Substitutions in a minibinder against a bacterial DUF695 protein

The target is a bacterial DUF695 domain-containing protein.

Target sequence: MLGKLFGKKKGEGLKENEVRVVLPEESYTLIEYKQDDLPCIAAVNSGLLGFEHKDVFRWHLSVIIDFEELIDNGMPSEEERAIVDPFCDQLDQEIKAGGNALFLVRETWNKTRRLVWMVYDPEIAHQHLQYIIEHHRHPRPFDYRMEEDTDWEQPEWYLSAIKT

Starting minibinder: QISLSDLFRMLGSNYTAKLVEDDDGDLWLVIRYRDDDDDDDDDDYEEIYIKLEPRRGRSTYRYRR

A model of the two together, with the target as the first chain:
């Protein structure tokens, strides 16, 4: 009985009329711009506009994946996207699992794919990424960096850019 | 004692989750699942409430290949 392990069964915890749902639905706004004279294309999760619990999801996780097969201007070929995009989709689902992360942006620029989330429990995300590395479950080399950003200073650039 | 990771591994894909704020402004993860051990036919669901508090960690987590 999982309720006995983590809290009370229905009716013993929060009452339905005393709570409001705050999880934003994901929706995506594309932005295109140039960085170092190269195109940058980013899909930003506009569902995070107005999210009120930034201090709880305070861990900024950035994953940067190197593309191998390119076309002009540092962009991936269709064949390269067919390899990298499914990995990105799977990684996003795994990082977000159990509500541990909020997706912020998927960005393509200068031979790389960058994925960013705001994370609740950094050890969960870190251990998963280490598992991927240790078991070679990635089609391309990647780096990651995660650090505390309680005020959401790093996401602000993207969120401001899509706010009209 | 059981981590969120352990919990979701135990539940598999047979749950729904929502993020809610209570009257005090506290954030909760509410997990709704069907308890098959209950063995009645009324389709009742059970809910687990997990209060989300800011998590401590290392100063930086990093991997550079």
């Amino acid at each position: 009985m999982l309720g006995k392990l983590f809290g009370k069964k229905k009716g013993e915890g929060l009452k339905e009329n005393e709570v409001r749902v705050v999880l934003p639905e994901e929706s995506y706004t594309l932005i295109e711009y140039k960085q170092d004279d190269l195109p940058c294309i980013a899909a930003v999760n506009s569902g995070l506009l107005g999210f009120e619990h930034k201090d709880v999801f305070r861990w900024h996780l950035s994953v940067i994946i190197d593309f191998e097969e390119l076309i002009d201007n540092g962009m991936p070929s269709e064949e390269e996207r067919a390899i990298v995009d499914p990995f990105c989709d799977q990684l996003d689902q795994e990082i977000k699992a159990g509500g541990n992360a909020l997706f912020l942006v998927r960005e393509t620029w200068n031979k790389t794919r960058r994925l960013v989330w705001m994370v609740y429990d950094p050890e969960i995300a870190h251990q998963h990424l280490q598992y991927i590395i240790e078991h070679h479950r990635h089609p391309r080399p990647f780096d990651y960096r995660m650090e505390e950003d309680t005020d959401w200073e790093q996401p602000e650039w993207y969120l401001s850019a899509i706010k009209t | 004692q059981i981590s969120l990771s352990d919990l979701f591994r135990m539940l598999g894909s047979n749950y729904t989750a929502k993020l809610v704020e209570d009257d005090d402004g506290d954030l909760w993860l509410v997990i709704r699942y069907r308890d098959d051990d209950d063995d009645d036919d009324d389709d009742d669901y059970e809910e687990i409430y997990i209060k989300l508090e800011p998590r401590r960690g290392r100063s930086t987590y990093r991997y550079r290949r």

Every structure and binding effect described here is predicted by computation, and none is measured.

1. A17S/K18Q/R62S is expected to strengthen binding over the starting design, and becomes the baseline for later mutants. In the binder's first strand, S17 gains contact with target G98, and Q18 settles against target V21, which lysine only grazed. In the fourth strand, serine removes a positive charge from beside target R145. Relief of that repulsion may help, but the three substitutions cannot be separated.

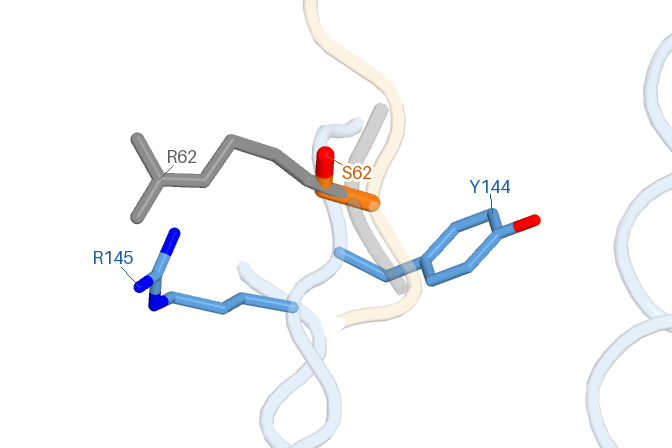
R62S near target Y144 and R145, with the old side chain gray, the new one orange and target residues blue. Each close-up shows one of several predicted models, with close polar atoms joined by dashes; only those that persist from model to model count as bonds in the text.

2. Checked in silico, E46N/R55L looks like an even trade, so the baseline stays. N46, in the third strand, rests against target K8. In the binder's loop, L55 gives up arginine's salt bridge to target D121 but keeps the backbone hydrogen bond to W59 and the packing on Y120 and D121. The salt bridge appears dispensable.

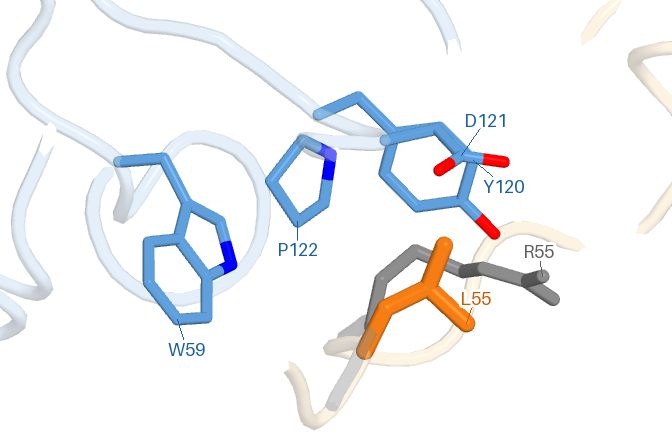
R55L beside target W59, Y120, D121 and P122.

3. The expected effect of I48L/E53V is that binding gets neither stronger nor weaker, and neither substitution is kept. L48, in the third strand, still touches target F6 but no longer L2. Loop residue 53 bonds to target Y120 through its backbone, which valine does as well as glutamate.

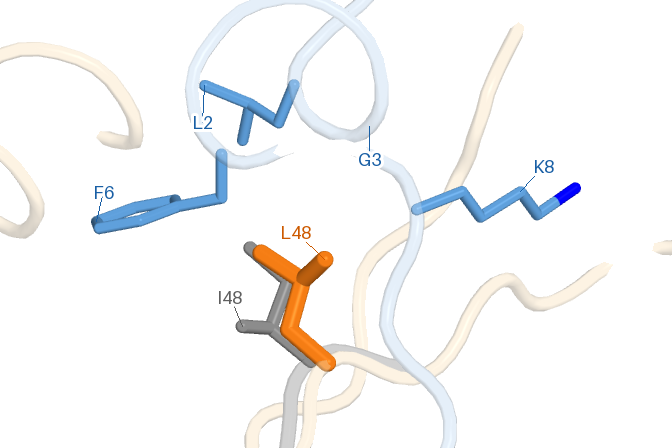
I48L near target L2, G3, F6 and K8.

4. V20I/E21Q is predicted to weaken binding and is set aside. Both positions lie in the first strand, which pairs with a target strand. I20 keeps target V19 and V21 but loses R20. Q21 retains the backbone pairing, but its salt bridge to target R20 becomes a neutral hydrogen bond. That loss may outweigh the removal of a like charge near target E52.

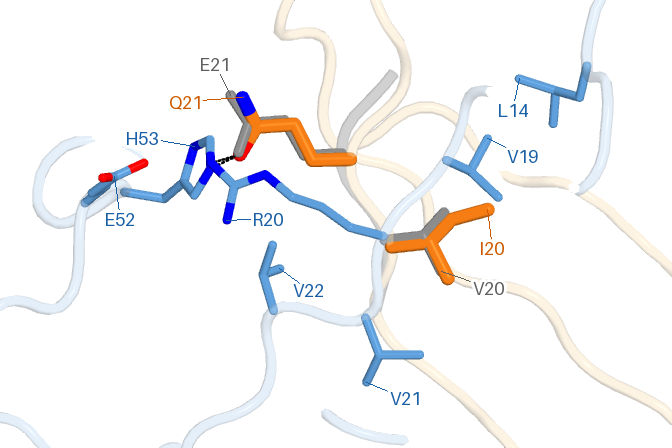
V20I/E21Q along target V19, R20, V21 and V22, near E52 and H53.

5. In silico, R55G/Y61S looks like a large step down and is dropped. No reliable complex emerges, so only the old contacts can guide us. Y61, in the fourth strand, lies against target W59, P122, E123, H126 and M146 and hydrogen bonds to E123. Serine is too small to cover that surface, and glycine also removes the side chain that lay on target Y120 and D121.

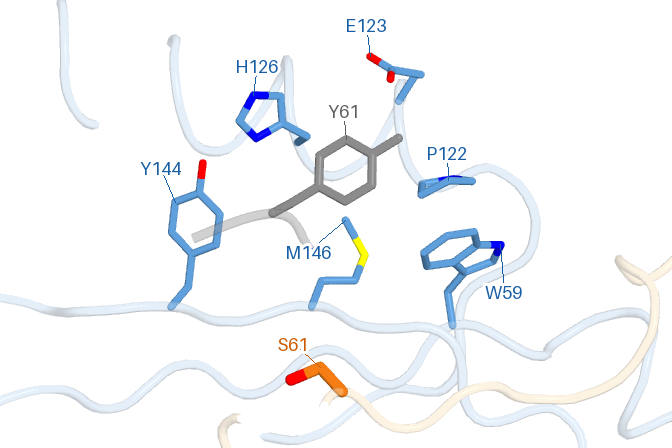
Y61S, laid onto the baseline's pose, with target W59, P122, E123, H126 and M146.

6. The predicted effect of E46K/R55H is much weaker binding, and the baseline stands. The placement of this mutant is uncertain. Lysine puts a positive charge near the target's lysine-rich loop at K8 to K10, while histidine replaces a flexible chain beside target D121 with a short ring. Either could be responsible.

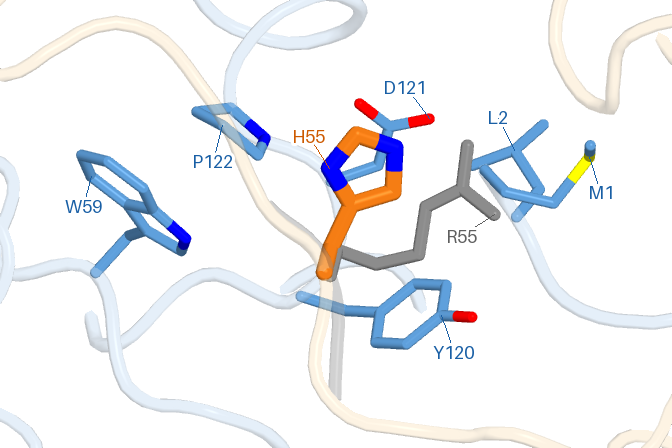
R55H with target W59, Y120, D121 and P122.

7. Y49F/R55I is expected to leave binding about unchanged and is not adopted. Without its hydroxyl, the third-strand ring stays on target L14 and exchanges K9 and K10 for G11. I55 loses the salt bridge but keeps the other contacts and adds target P122, again suggesting that an aliphatic side chain suffices here.

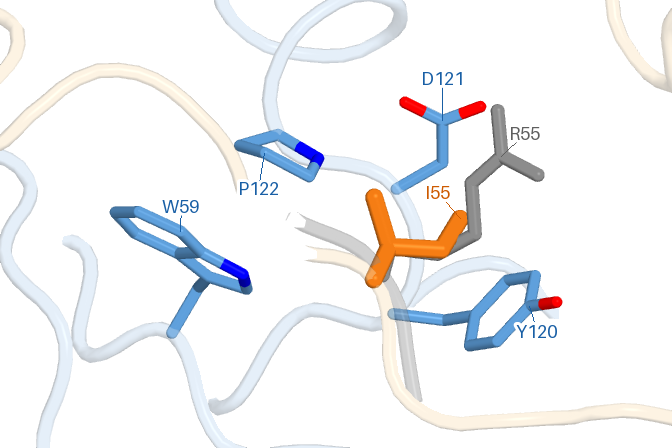
R55I against target W59, Y120, D121 and P122.

8. Computation rates L7A/R58K/Y61T a severe downgrade, with no dependable docking, and it is discarded. Alanine shortens a helix residue that touched target F6, lysine alters the loop's salt-bridge partner for target E123, and threonine removes the Y61 ring. The ring's broad contacts make it the leading suspect, though not an isolated cause.

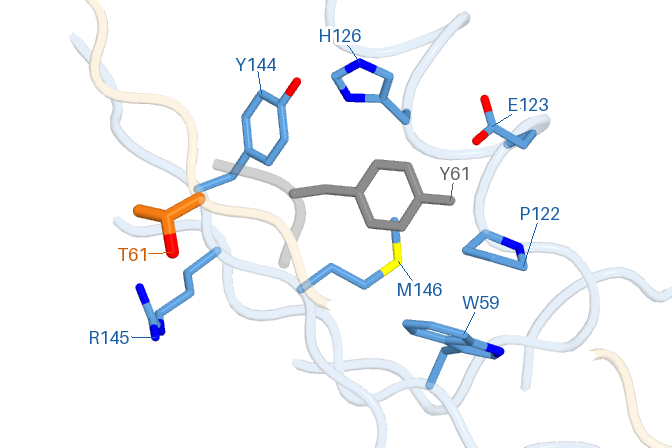
Y61T, laid onto the baseline's pose, near target W59, E123, H126 and M146.

9. With F8M/E46N, binding is expected to get much stronger, and this mutant becomes the baseline. In the binder's helix, M8 keeps target G98 and I124 and also reaches A97, while binder L4 gains target N100. N46 makes no steady contact. Flexible methionine may fit this surface better than a rigid ring. E46N brought no net gain in mutant 2, which points toward F8M without proving it.

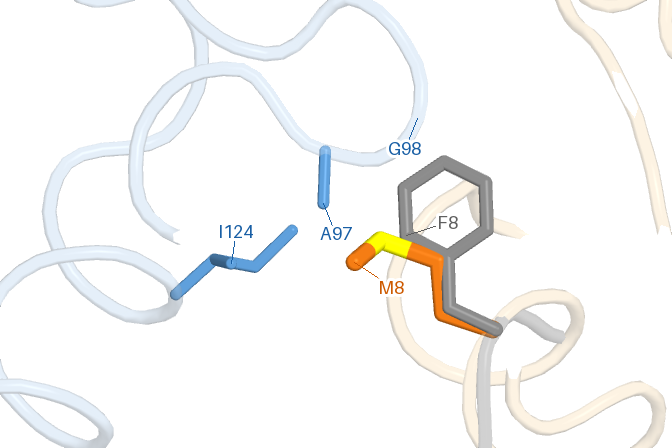
F8M against target A97, G98 and I124.

10. E21R/Y61I/R64Y is predicted to weaken binding greatly and is not carried forward. The complex cannot be modelled with confidence. Charge reversal at position 21 would set arginine against target R20, its former salt-bridge partner. Isoleucine removes the ring at position 61, and tyrosine replaces a tail arginine that lay on target D143.

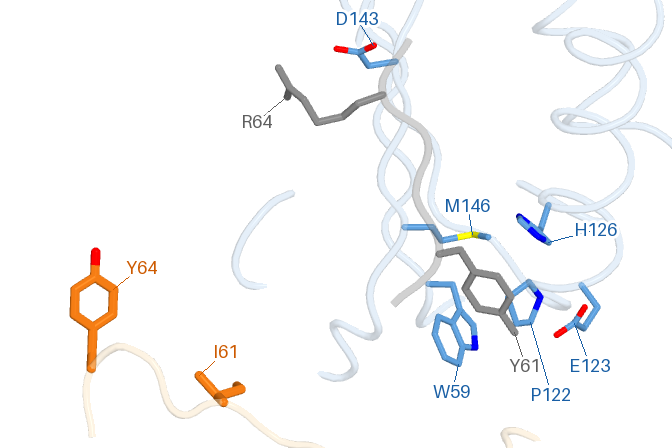
Y61I/R64Y, laid onto the baseline's pose, near target W59, E123, H126, D143 and M146.

11. Checked in silico, D22W/R55Y looks like a major downgrade, so the baseline holds. Both rings gain contacts: W22, in the first strand, covers target L14, E18 and V19, and Y55 extends to target P122 and E123. However, the salt bridge to target D121 goes, binder W28 loses target L14, and binder T60 loses target R145. The bulky rings may displace their neighbors, though the contacts hardly explain so large a drop.

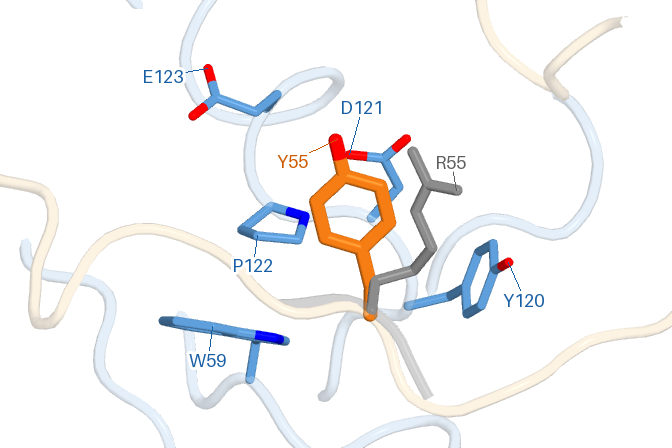
R55Y among target W59, Y120, D121, P122 and E123.

12. The computed effect of L29M/R58N on binding is negligible, and the baseline is retained. M29, in the second strand, comes to rest on target G99. N58 loses the salt bridge to target E123 and only brushes the surface. Either that bridge matters little or the new packing offsets its loss.

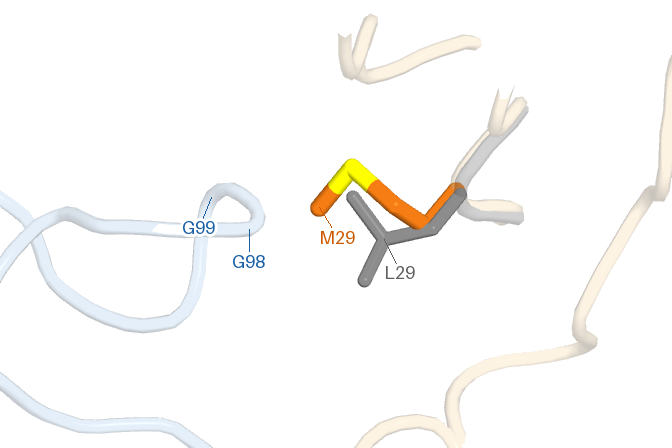
L29M beside target G98 and G99.

13. E21L/L27E is expected to weaken binding sharply and is dropped, with no trustworthy arrangement of the two chains. Leucine cannot make the polar bonds of E21 to target R20 and H53. Glutamate puts a charge where L27, in the second strand, covered target H53 and V56. Each substitution plausibly mismatches its surroundings.

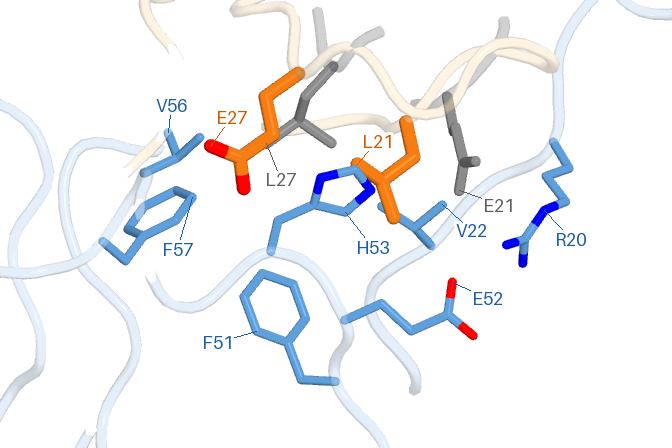
E21L/L27E, laid onto the baseline's pose, near target R20, E52, H53 and V56.

14. In silico, S5A/R55M looks like an upgrade and becomes the baseline. A5 stays on target I124, and alanine generally suits a helix better than serine. M55 keeps the backbone bond to target W59 and the packing on Y120 and D121, without the salt bridge. Its unbranched chain resembles the stem of arginine and may fit well, although alanine could share the credit.

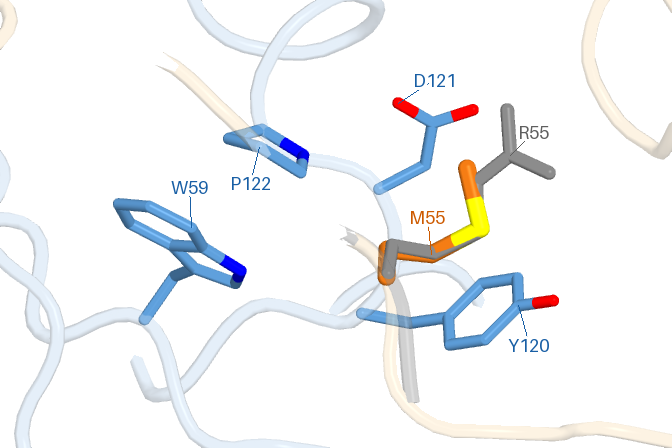
R55M against target W59, Y120, D121 and P122.

15. With I31R/R65Q, binding is predicted to get far weaker, and neither substitution is kept. R31, in the second strand, gains a hydrogen bond to the backbone of target G98, while binder S17 loses its packing there. Terminal Q65 preserves the contacts with target P141 and D143. Arginine may be too large or too polar at position 31, but the contacts give no clear explanation.

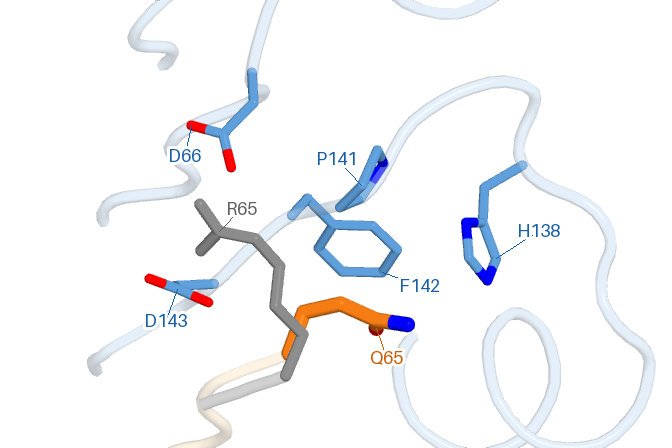
R65Q near target D66, P141, F142 and D143.

16. D23Q/Y61I is predicted to weaken binding greatly and is set aside. Q23, just past the first strand, loses the backbone hydrogen bond to target E18. I61 keeps the backbone pairing with target M146 and still touches H126 and M146, but loses W59, P122 and E123. A smaller hydrophobic residue seems unable to stand in for tyrosine, although D23Q may contribute.

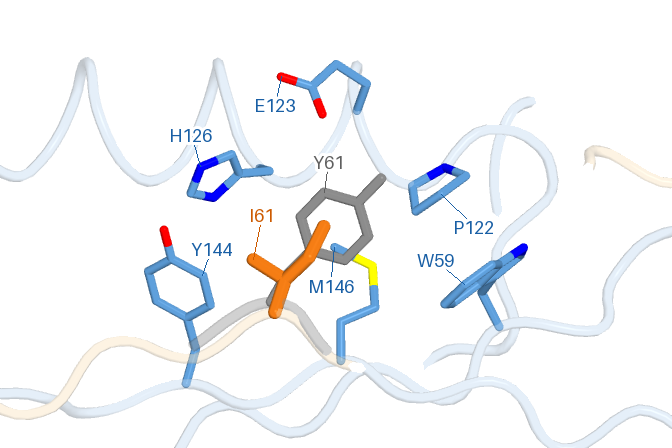
Y61I with target W59, P122, E123, H126 and M146.

17. Checked in silico, D23K/S62R looks about level with the baseline, which stays. K23 removes a like charge beside target E18 but loses the backbone bond to it. R62 restores the positive charge near target R145. These effects may cancel, or neither may be large.

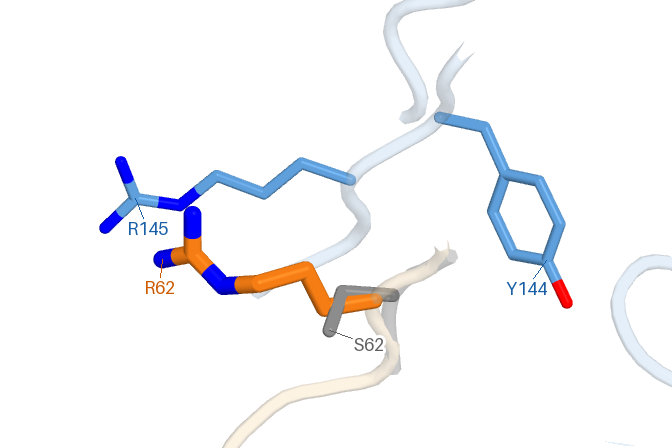
S62R beside target Y144 and R145.

The best design is mutant 14, predicted to bind far better than the start, with a confidently modelled interface. It carries S5A/F8M/A17S/K18Q/E46N/R55M/R62S.

Final sequence: QISLADLMRMLGSNYTSQLVEDDDGDLWLVIRYRDDDDDDDDDDYNEIYIKLEPMRGRSTYSYRR

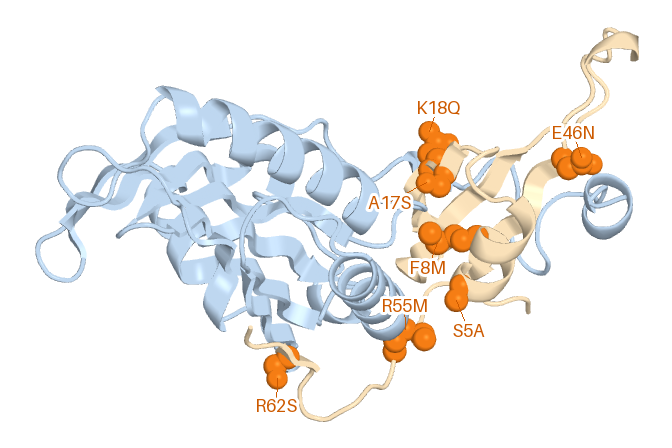
The final complex, with the target pale blue, the binder pale orange and the side chains that differ from the start as orange spheres.

The predictions favor a binder that pairs two of its strands with the target. In the first, L19 packs against target V22, L23, F51 and F57, glutamate at 21 meets target R20, and L27 from the neighboring strand covers target H53 and V56. In the other, Y61 and Y63 pair with target M146 and Y144, and the Y61 ring spreads over target W59, P122, E123 and H126. Every mutant that replaces E21 or Y61 fares worse, though each also carries other substitutions.

Between these strands on the target surface, the predictions favor flexible, nonpolar side chains: methionine at binder position 8 against target A97, G98 and I124, and methionine at 55 against target Y120 and D121, where leucine and isoleucine are also tolerated. Salt bridges from positions 55 and 58 appear optional. The changes to avoid are those that shrink Y61, remove the negative charge at 21, place rings at 22 or 55, or introduce charges at 27 or 31, bearing in mind that each was tried only in combination.